Designing a nanobody against a DUF5615 family PIN-like protein

A histidine sits in a loop of the target, where CDR1 and CDR2 of a 125-residue nanobody both reach it. The target is a DUF5615 family PIN-like protein from Rhodothermales, and the site spreads from that loop over nearby strands and helices.

Target sequence: MRLLVDQNVPRAVVTALREDGHDVTWAQTSHPGDPDDVLLEAAQTDDRVVITFDTDFGTLAFEEGHPASSGIILFRLTLTSPSRVAEIVRDALRSRDDWEGQFSVVDDHQIRMRPLPGT

Starting nanobody: EVQLVESGGGLVEAGGSLRLSCVASGLTSSNYAMAWFRQVPGQEREFVSHIGWNLIGPYYADSVKGRFTISRDNAKNAMYLQMNELKPDDTAVYYCAAIENIEDDFLDPKYETFWGQGTQVTVSS

A model of the two together, with the target as the first chain:
């Protein structure tokens, strides 16, 4: 997949996704210090699904009307360790291929999806 | 009220096996995740294993991978940890944990973590 990974996501996740053949732009290296609305716009322009641990992207898309039709995946992982986060993220992306156009929440027990505005 | 009850701990010789059980009650949903943690006195709780609702997982700490197997029985709201090839370093209090979504705010979901009382596992040489 074509992905934009939020700057707070660990390097181990970025490395794992690239090993699986995903085209990853990492905000830590490509957009240092850029706020979430700038990252979301960059993802739209470059047709990338956003990967984040931050609820702000959902607010930007649903409440503030920012374009987000490329897709957003929010990970909310609590019952895990840092070494497991990369494994969980890669497994989630392998489990399905319908992430575009969706706001998705992946937590410790399930995946939930809702269509993004303007899709 | 959510309650988690662990059982199956005890004393076992190195190289032996134990099977831990955790039974949950009072959960409001069938969609929840469960995990095992362990703690040695004077140390922080250590992740052991995690099992979710769907096909994501299970996951294991590197120190137990290949020796421990987590499973769940959703009909009984139960989780199990099969511990094989036990080592003295596996000696700890083992805690069951469960996490449940407590608010249906899709954009900012809220979770609550529940813990059992713990069960002692002691591995002698």
């Amino acid at each position: 997949m074509r992905l934009l990974v939020d700057q707070n996501v660990p390097r181990a996740v970025v490395t794992a996704l690239r090993e699986d053949g995903h085209d990853v732009t990492w905000a830590q290296t490509s957009h240092p210090g850029d706020p979430d609305d700038v990252l979301l716009e960059a993802a739209q322009t470059d047709d990338r699904v956003v990967i984040t641990f931050d609820t702000d992207f959902g607010t930007l898309a649903f409440e503030e009307g920012h374009p987000a039709s490329s897709g957003i995946i929010l990970f909310r992982l609590t019952l895990t360790s840092p070494s497991r986060v990369a494994e969980i993220v890669r497994d989630a992306l392998r489990s399905r291929d319908d992430w575009e156009g969706q706001f998705s929440v992946v937590d410790d027990h399930q995946i939930r999806m809702r269509p993004l505005p303007g899709t | 009220e959510v309650q988690l009850v662990e059982s199956g701990g005890g004393l076992v010789e190195a190289g032996g096996s134990l099977r831990l059980s955790c039974v949950a009650s009072g959960l409001t949903s069938s969609n929840y995740a469960m995990a095992w943690f362990r703690q040695v006195p004077g140390q922080e709780r250590e992740f052991v294993s995690h099992i979710g609702w769907n096909l994501i997982g299970p996951y294991y700490a590197d120190s137990v991978k290949g020796r421990f197997t987590i499973s769940r029985d959703n009909a009984k709201n139960a989780m199990y940890l099969q511990m094989n090839e036990l080592k003295p370093d596996d000696t700890a209090v083992y805690y069951c944990a469960a996490i449940e979504n407590i608010e249906d705010d899709f954009l900012d979901p809220k979770y609550e973590t529940f813990w059992g009382q713990g069960t002692q596992v002691t591995v002698s040489s």

Every structure and outcome here is a computed prediction, and none has been tested by experiment. Residues are numbered sequentially along each chain, without an antibody numbering scheme.

The histidine is target H109, met at the start by binder N31, A33 and W53. Target L79 rests among binder A35, F37, H50 and I99, while the binder's CDR3 extends across the target's strands. Each round alters the incumbent, meaning the best design so far.

1. What happens when binder CDR3 takes F106W and T113M? Prediction: binding is about the same, and the starting design stays. W106 covers the same target strand residues as the phenylalanine: F103, V105, R112, M113 and R114. Binder M113 rests on target L79, which the threonine only grazed, but the added bulk brings no evident benefit.

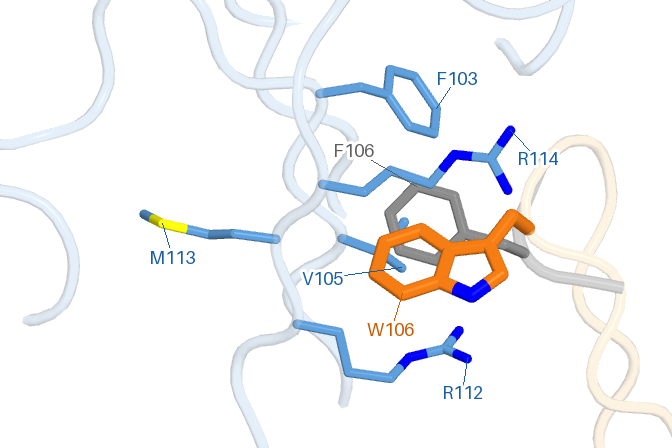
Binder F106W beside target F103, V105 and R112 to R114, with the old side chain gray, the new one orange and target residues blue. Here and below, any dashes link polar atoms that lie close in one sampled model; the text counts only contacts that most of the models share.

2. Suppose F106W comes with N31Q in CDR1 and H50Y in CDR2? Prediction: binding is far weaker, and the changes are dropped. In the incumbent, binder N31 hydrogen-bonds to target H109 and Q110, and binder H50 to the backbone of target D108. The variant cannot be placed reliably. Since round 1 tolerates W106, suspicion falls on the larger residues at 31 and 50, though neither is tested alone.

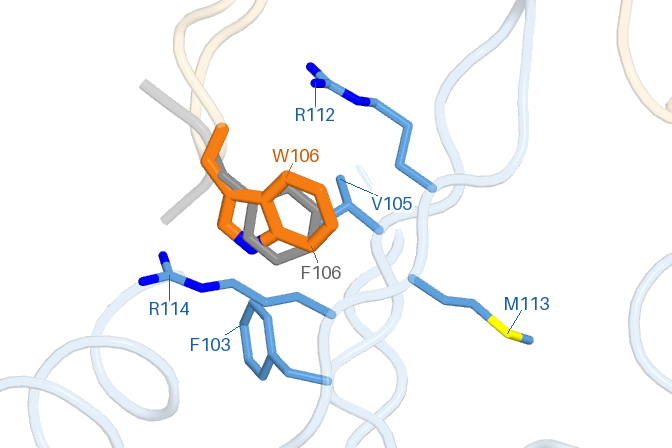
Binder F106W with target F103, V105, R112, M113 and R114.

3. How does the binder fare with A33P in CDR1 and Y111F in CDR3? Prediction: the pair is expected to reduce affinity greatly, so the incumbent stands. Binder A33 normally lies against target D108 and H109, and binder Y111 hydrogen-bonds to target D107. Proline constrains the backbone and phenylalanine lacks the hydroxyl, so either could be responsible; the variant has no dependable pose to inspect.

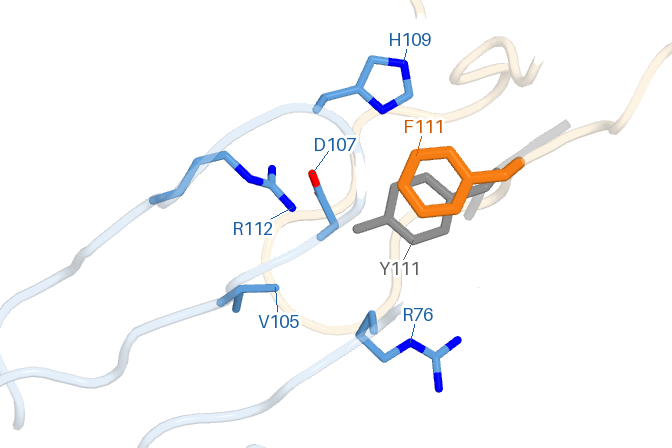
Binder Y111F near target R76, D107 and R112.

4. What does D108S, in the binder's CDR3, do alone? Prediction: affinity is essentially unchanged, and the aspartate stays. Its salt bridge to target R76 becomes a hydrogen bond from serine. The pose shifts, bringing binder H50 onto target H109 and taking binder A35 off target L79. The salt bridge therefore appears dispensable.

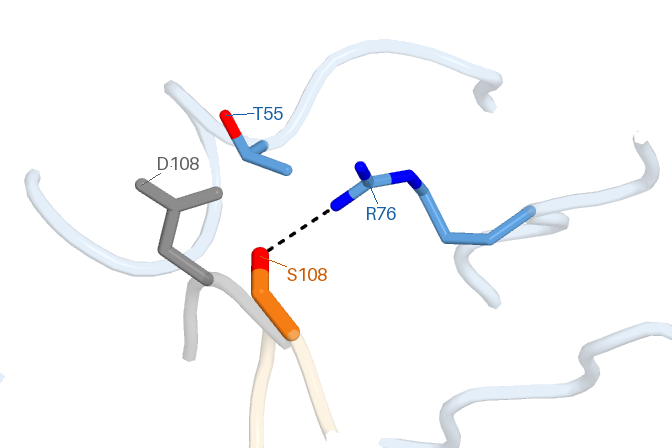
Binder D108S with target T55 and R76.

5. And T113K, further along CDR3? Prediction: the variant is far inferior by the score and is discarded. Binder T113 only brushes target T78 and L79, yet with lysine no convincing complex emerges. Methionine is tolerated here in round 1, so the trouble may be charge beside a hydrophobic leucine more than length.

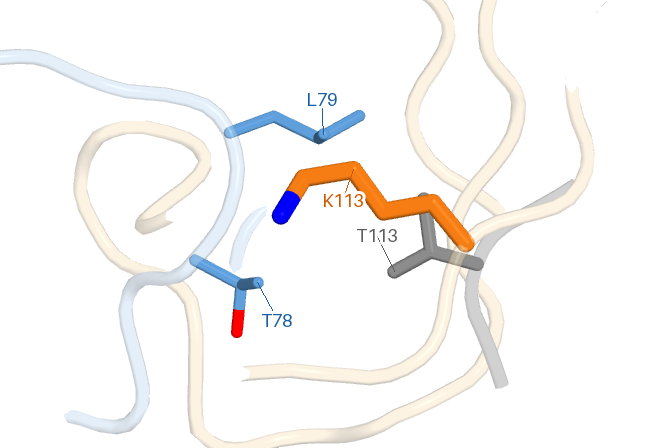
Binder T113K laid onto the earlier design's pose, beside target T78 and L79.

6. What follows from Y32L, H50N and F106E, one change in each CDR? Prediction: binding holds roughly level, and the incumbent remains. Binder position 32 still skims target H109. Binder N50 hydrogen-bonds to the target backbone at L79, where histidine used D108. Binder E106 gives up broad packing on the strands for a salt bridge with target R114. These gains and losses may offset one another.

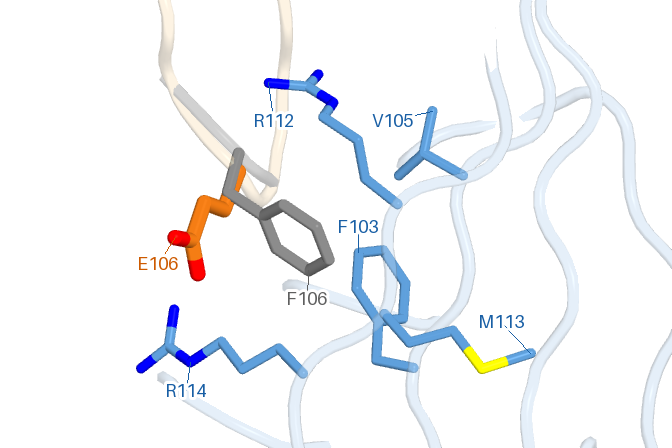
Binder F106E with target F103, V105 and R112 to R114.

7. Does it matter if CDR3 exchanges one isomer for another, L107I? Prediction: binding is stronger, and this becomes the incumbent. Isoleucine keeps the leucine's contacts with target G58, F62 and F103 and adds E63. Branching closer to the backbone may fit this helical surface better.

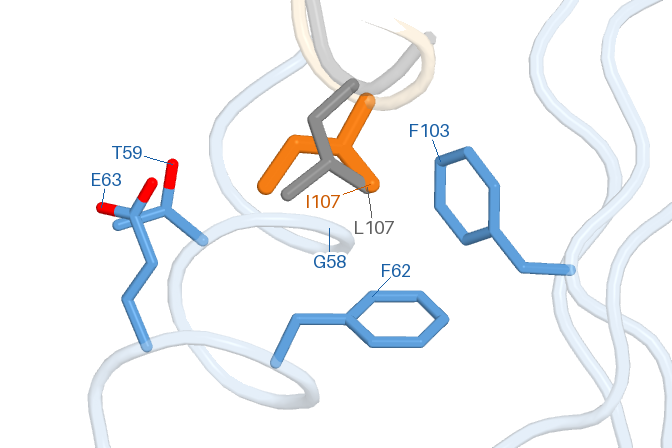
Binder L107I against target G58, F62, E63 and F103.

8. What about I56Y in CDR2, with I107Y and Y111D in CDR3? Prediction: affinity falls sharply, and none is kept. Binder Y56 reaches target D91 and S95, where the isoleucine has no consistent partner, and binder Y107 adds a hydrogen bond to target E63. Binder D111, however, loses the tyrosine's hold on target R76 and D107. That loss, perhaps with repulsion from D107, could outweigh the gains, although the changes are not separated.

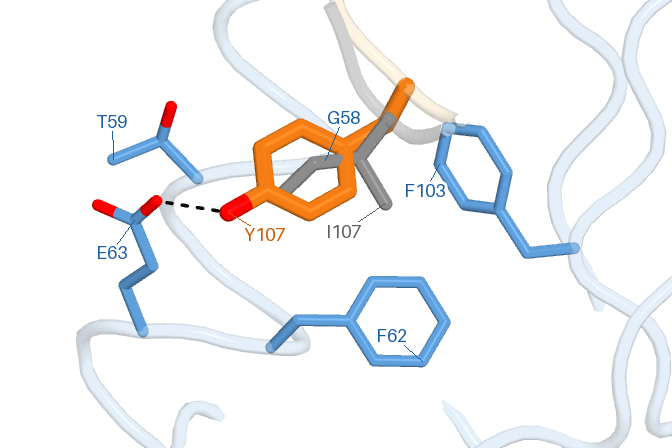
Binder I107Y against target G58, F62, E63 and F103.

9. Where does a pair of phenylalanines lead, W53F in CDR2 and Y111F in CDR3? Prediction: to weaker binding, so the incumbent holds. Binder F53 preserves the tryptophan's packing and backbone pairing with target H109. Binder F111 still lies on target R76 and D107 and adds T78, but the hydrogen bond to D107 is gone. The missing hydroxyl is a plausible cause.

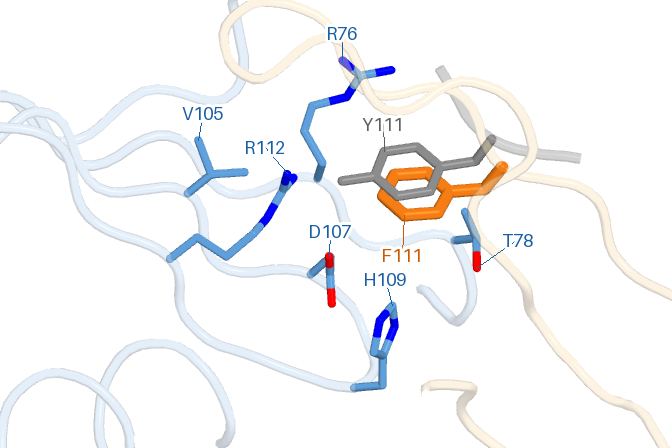
Binder Y111F among target R76, T78, D107 and R112.

10. What if W53F is joined by F106I and D108H in binder CDR3? Prediction: the combination is expected to enhance affinity, and all three enter the incumbent. Binder F53 gains a further backbone hydrogen bond to target H109, and binder I106 covers the same strand patch as the phenylalanine. Binder D108, by now resting against target T55, gives way to a histidine that hydrogen-bonds to target E63. Removing an acid near that glutamate may help, but the credit belongs to the set, which prevails despite losing the salt bridge from binder D104 to target R112.

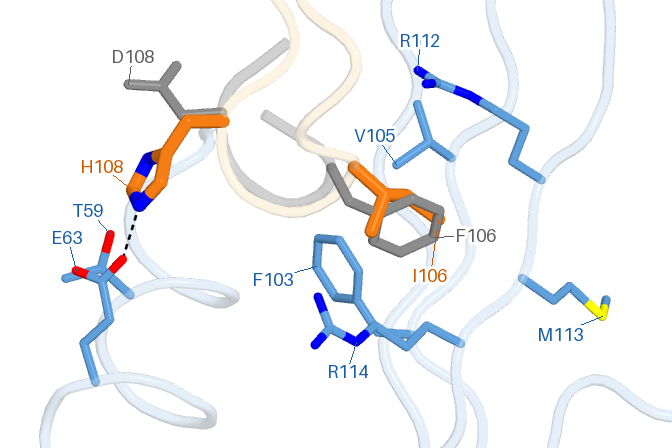
Binder F106I and D108H with target E63, F103, V105 and R112 to R114.

11. How does Y111H fare by itself in CDR3? Prediction: it is inferior by the score, and tyrosine stays. Binder Y111 hydrogen-bonds to target D107 and R112 in this incumbent. Histidine touches target R76 and T78 but makes neither bond, which suggests that the site wants a ring long enough to deliver a hydroxyl to those partners.

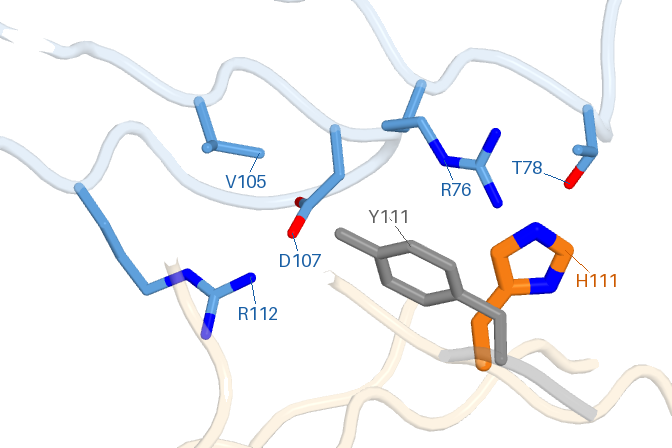
Binder Y111H among target R76, T78, D107 and R112.

12. What is the effect of I99F, near the start of CDR3? Prediction: binding is much weaker, so isoleucine is retained. The ring keeps target T78, L79 and D108 and adds D107, but binder Y32 and F53 lose backbone hydrogen bonds to target H109. The extra bulk probably nudges that target loop out of register.

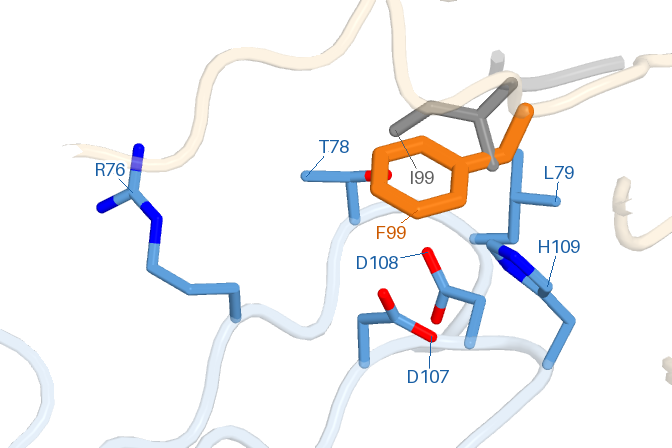
Binder I99F with target T78, L79, D107, D108 and H109.

13. Suppose CDR1 takes S30I and Y32R? Prediction: affinity is reduced, and both are left behind. Binder S30 and Y32 each make a backbone hydrogen bond to target H109. Afterwards I30 has no lasting contact, and R32 only grazes target H109 and Q110. New side chains can evidently disturb backbone bonds, perhaps by reshaping the loop.

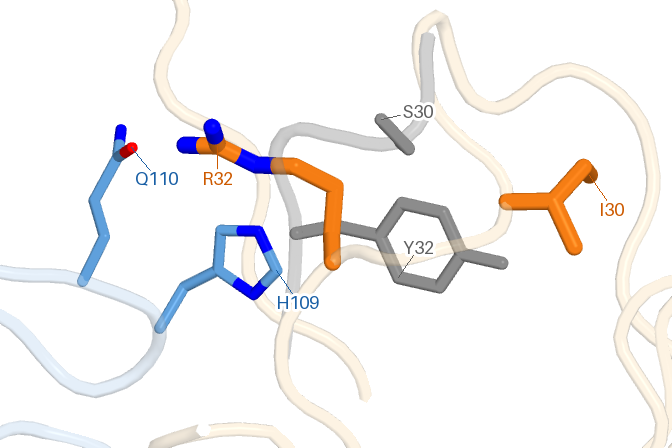
Binder S30I and Y32R near target H109 and Q110.

14. What comes of I56Q in CDR2 with Y111E and T113Y in CDR3? Prediction: the design is far inferior by the score, and the incumbent continues. Binder I56 now lies against target D91 and S95, Y111 bonds to target D107 and R112, and T113 skirts target L79. The variant's placement is too uncertain to read new contacts. An acid at 111 echoes round 8, but any of the three could contribute.

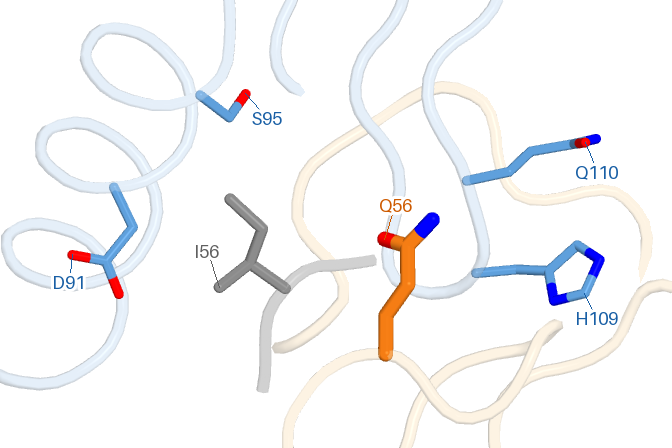
Binder I56Q laid onto the earlier design's pose, with target D91, S95, H109 and Q110.

15. And F53V in CDR2 with P109T in CDR3? Prediction: there is little difference in binding, and neither is adopted. Binder V53 keeps its backbone pairing with target H109 but loses the ring's packing and the additional hydrogen bond. Binder T109 trades the proline's packing on target L74 and R76 for hydrogen bonds to R76 and R112. One change may compensate for the other.

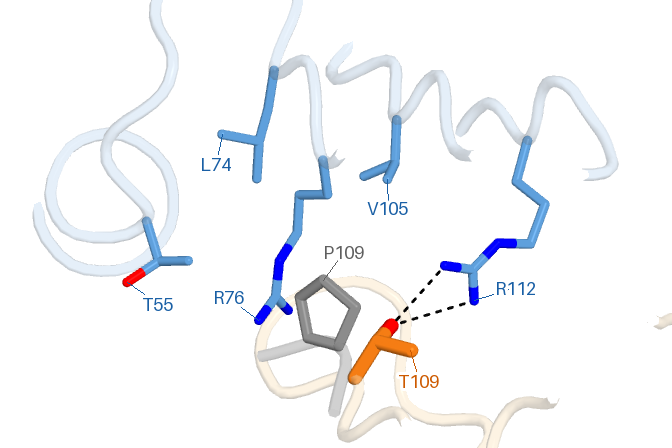
Binder P109T with target L74, R76 and R112.

16. What happens when two binder alanines change, A35P in CDR1 and A98S in CDR3? Prediction: binding weakens, so the alanines stay. P35 still meets target L79, while S98 remains at its fringe and just reaches target H109. Elsewhere, binder N31, Y32 and A33 lose contacts with target D108 and H109, so the cost may come through a displaced CDR1.

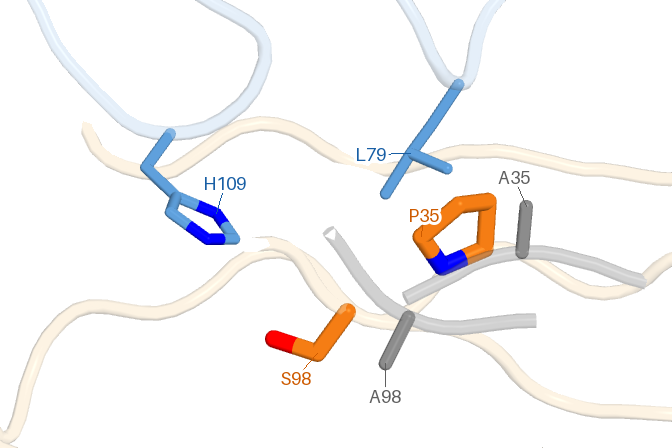
Binder A35P and A98S with target L79 and H109.

17. How does CDR2 respond to N54S and L55D? Prediction: the pair is superior by the score and is carried forward. Binder N54 and L55 both pair with the backbone of target H109, and they touch target Q110 and D108 respectively. Neither replacement keeps a persistent contact. Binder F53 loses a backbone hydrogen bond to target H109 but spreads onto target V106, D108 and Q110. The ring may be better seated, though the contacts do not fully explain the gain.

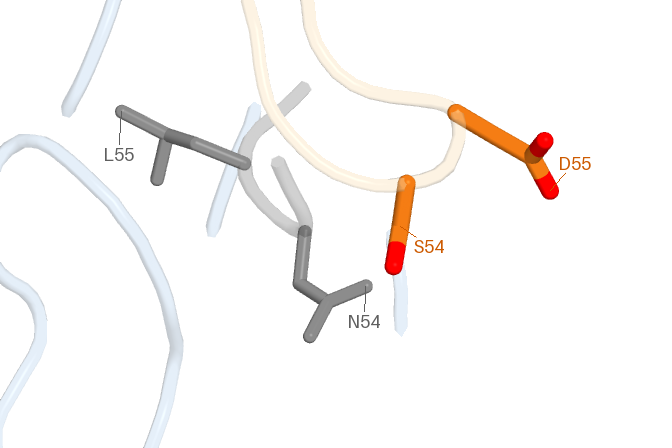
Binder N54S and L55D, with the old binder laid onto the new pose and no target residue close enough to draw.

The best design overall is the one from round 17, carrying W53F, N54S, L55D, F106I, L107I and D108H. Its predicted binding is far stronger than that of the start, and its interface is modelled with confidence.

Final nanobody: EVQLVESGGGLVEAGGSLRLSCVASGLTSSNYAMAWFRQVPGQEREFVSHIGFSDIGPYYADSVKGRFTISRDNAKNAMYLQMNELKPDDTAVYYCAAIENIEDDIIHPKYETFWGQGTQVTVSS

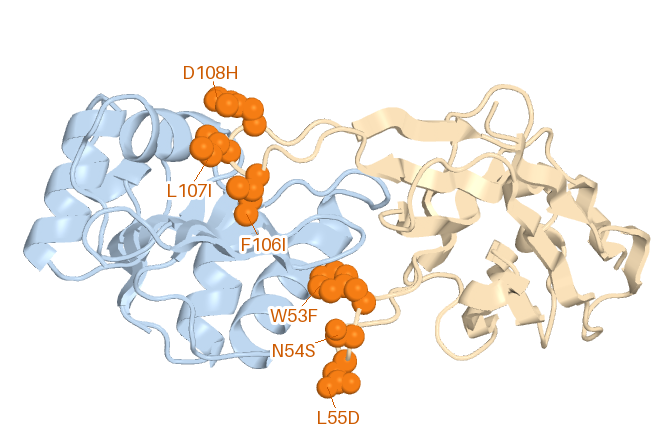
The whole final complex, with the target pale blue, the binder pale orange and side chains that differ from the start as orange spheres.

What, then, does this target want? At its loop around D108 and H109, the predictions favor a close fit from binder N31, Y32 and A33, a hydrogen bond from H50, and a ring at 53, although valine there is tolerated in one combination. Direct contacts from binder 54 and 55 appear unnecessary. Target L79 sits among hydrophobic binder residues A35, F37, F47 and I99. On the neighbouring helix, binder Y59 hydrogen-bonds to target D91 and binder D62 forms a salt bridge with target R84, though no round tests either.

In CDR3, the predictions favor isoleucine at 107, against target G58 and F62, and tyrosine at 111, bonding to target D107 and R112. Every design lacking that tyrosine fares worse, although only Y111H isolates the position. Binder 106 appears permissive. Isoleucine there, over the target's strands, and histidine at binder 108, facing target E63, are favored as part of a set.

The clearest things to avoid, by these predictions, are phenylalanine at binder 99, lysine at 113 and loss of Y111. Prolines at binder 33 or 35 and replacements at 30 or 31 also deserve caution, though they are seen only alongside other changes.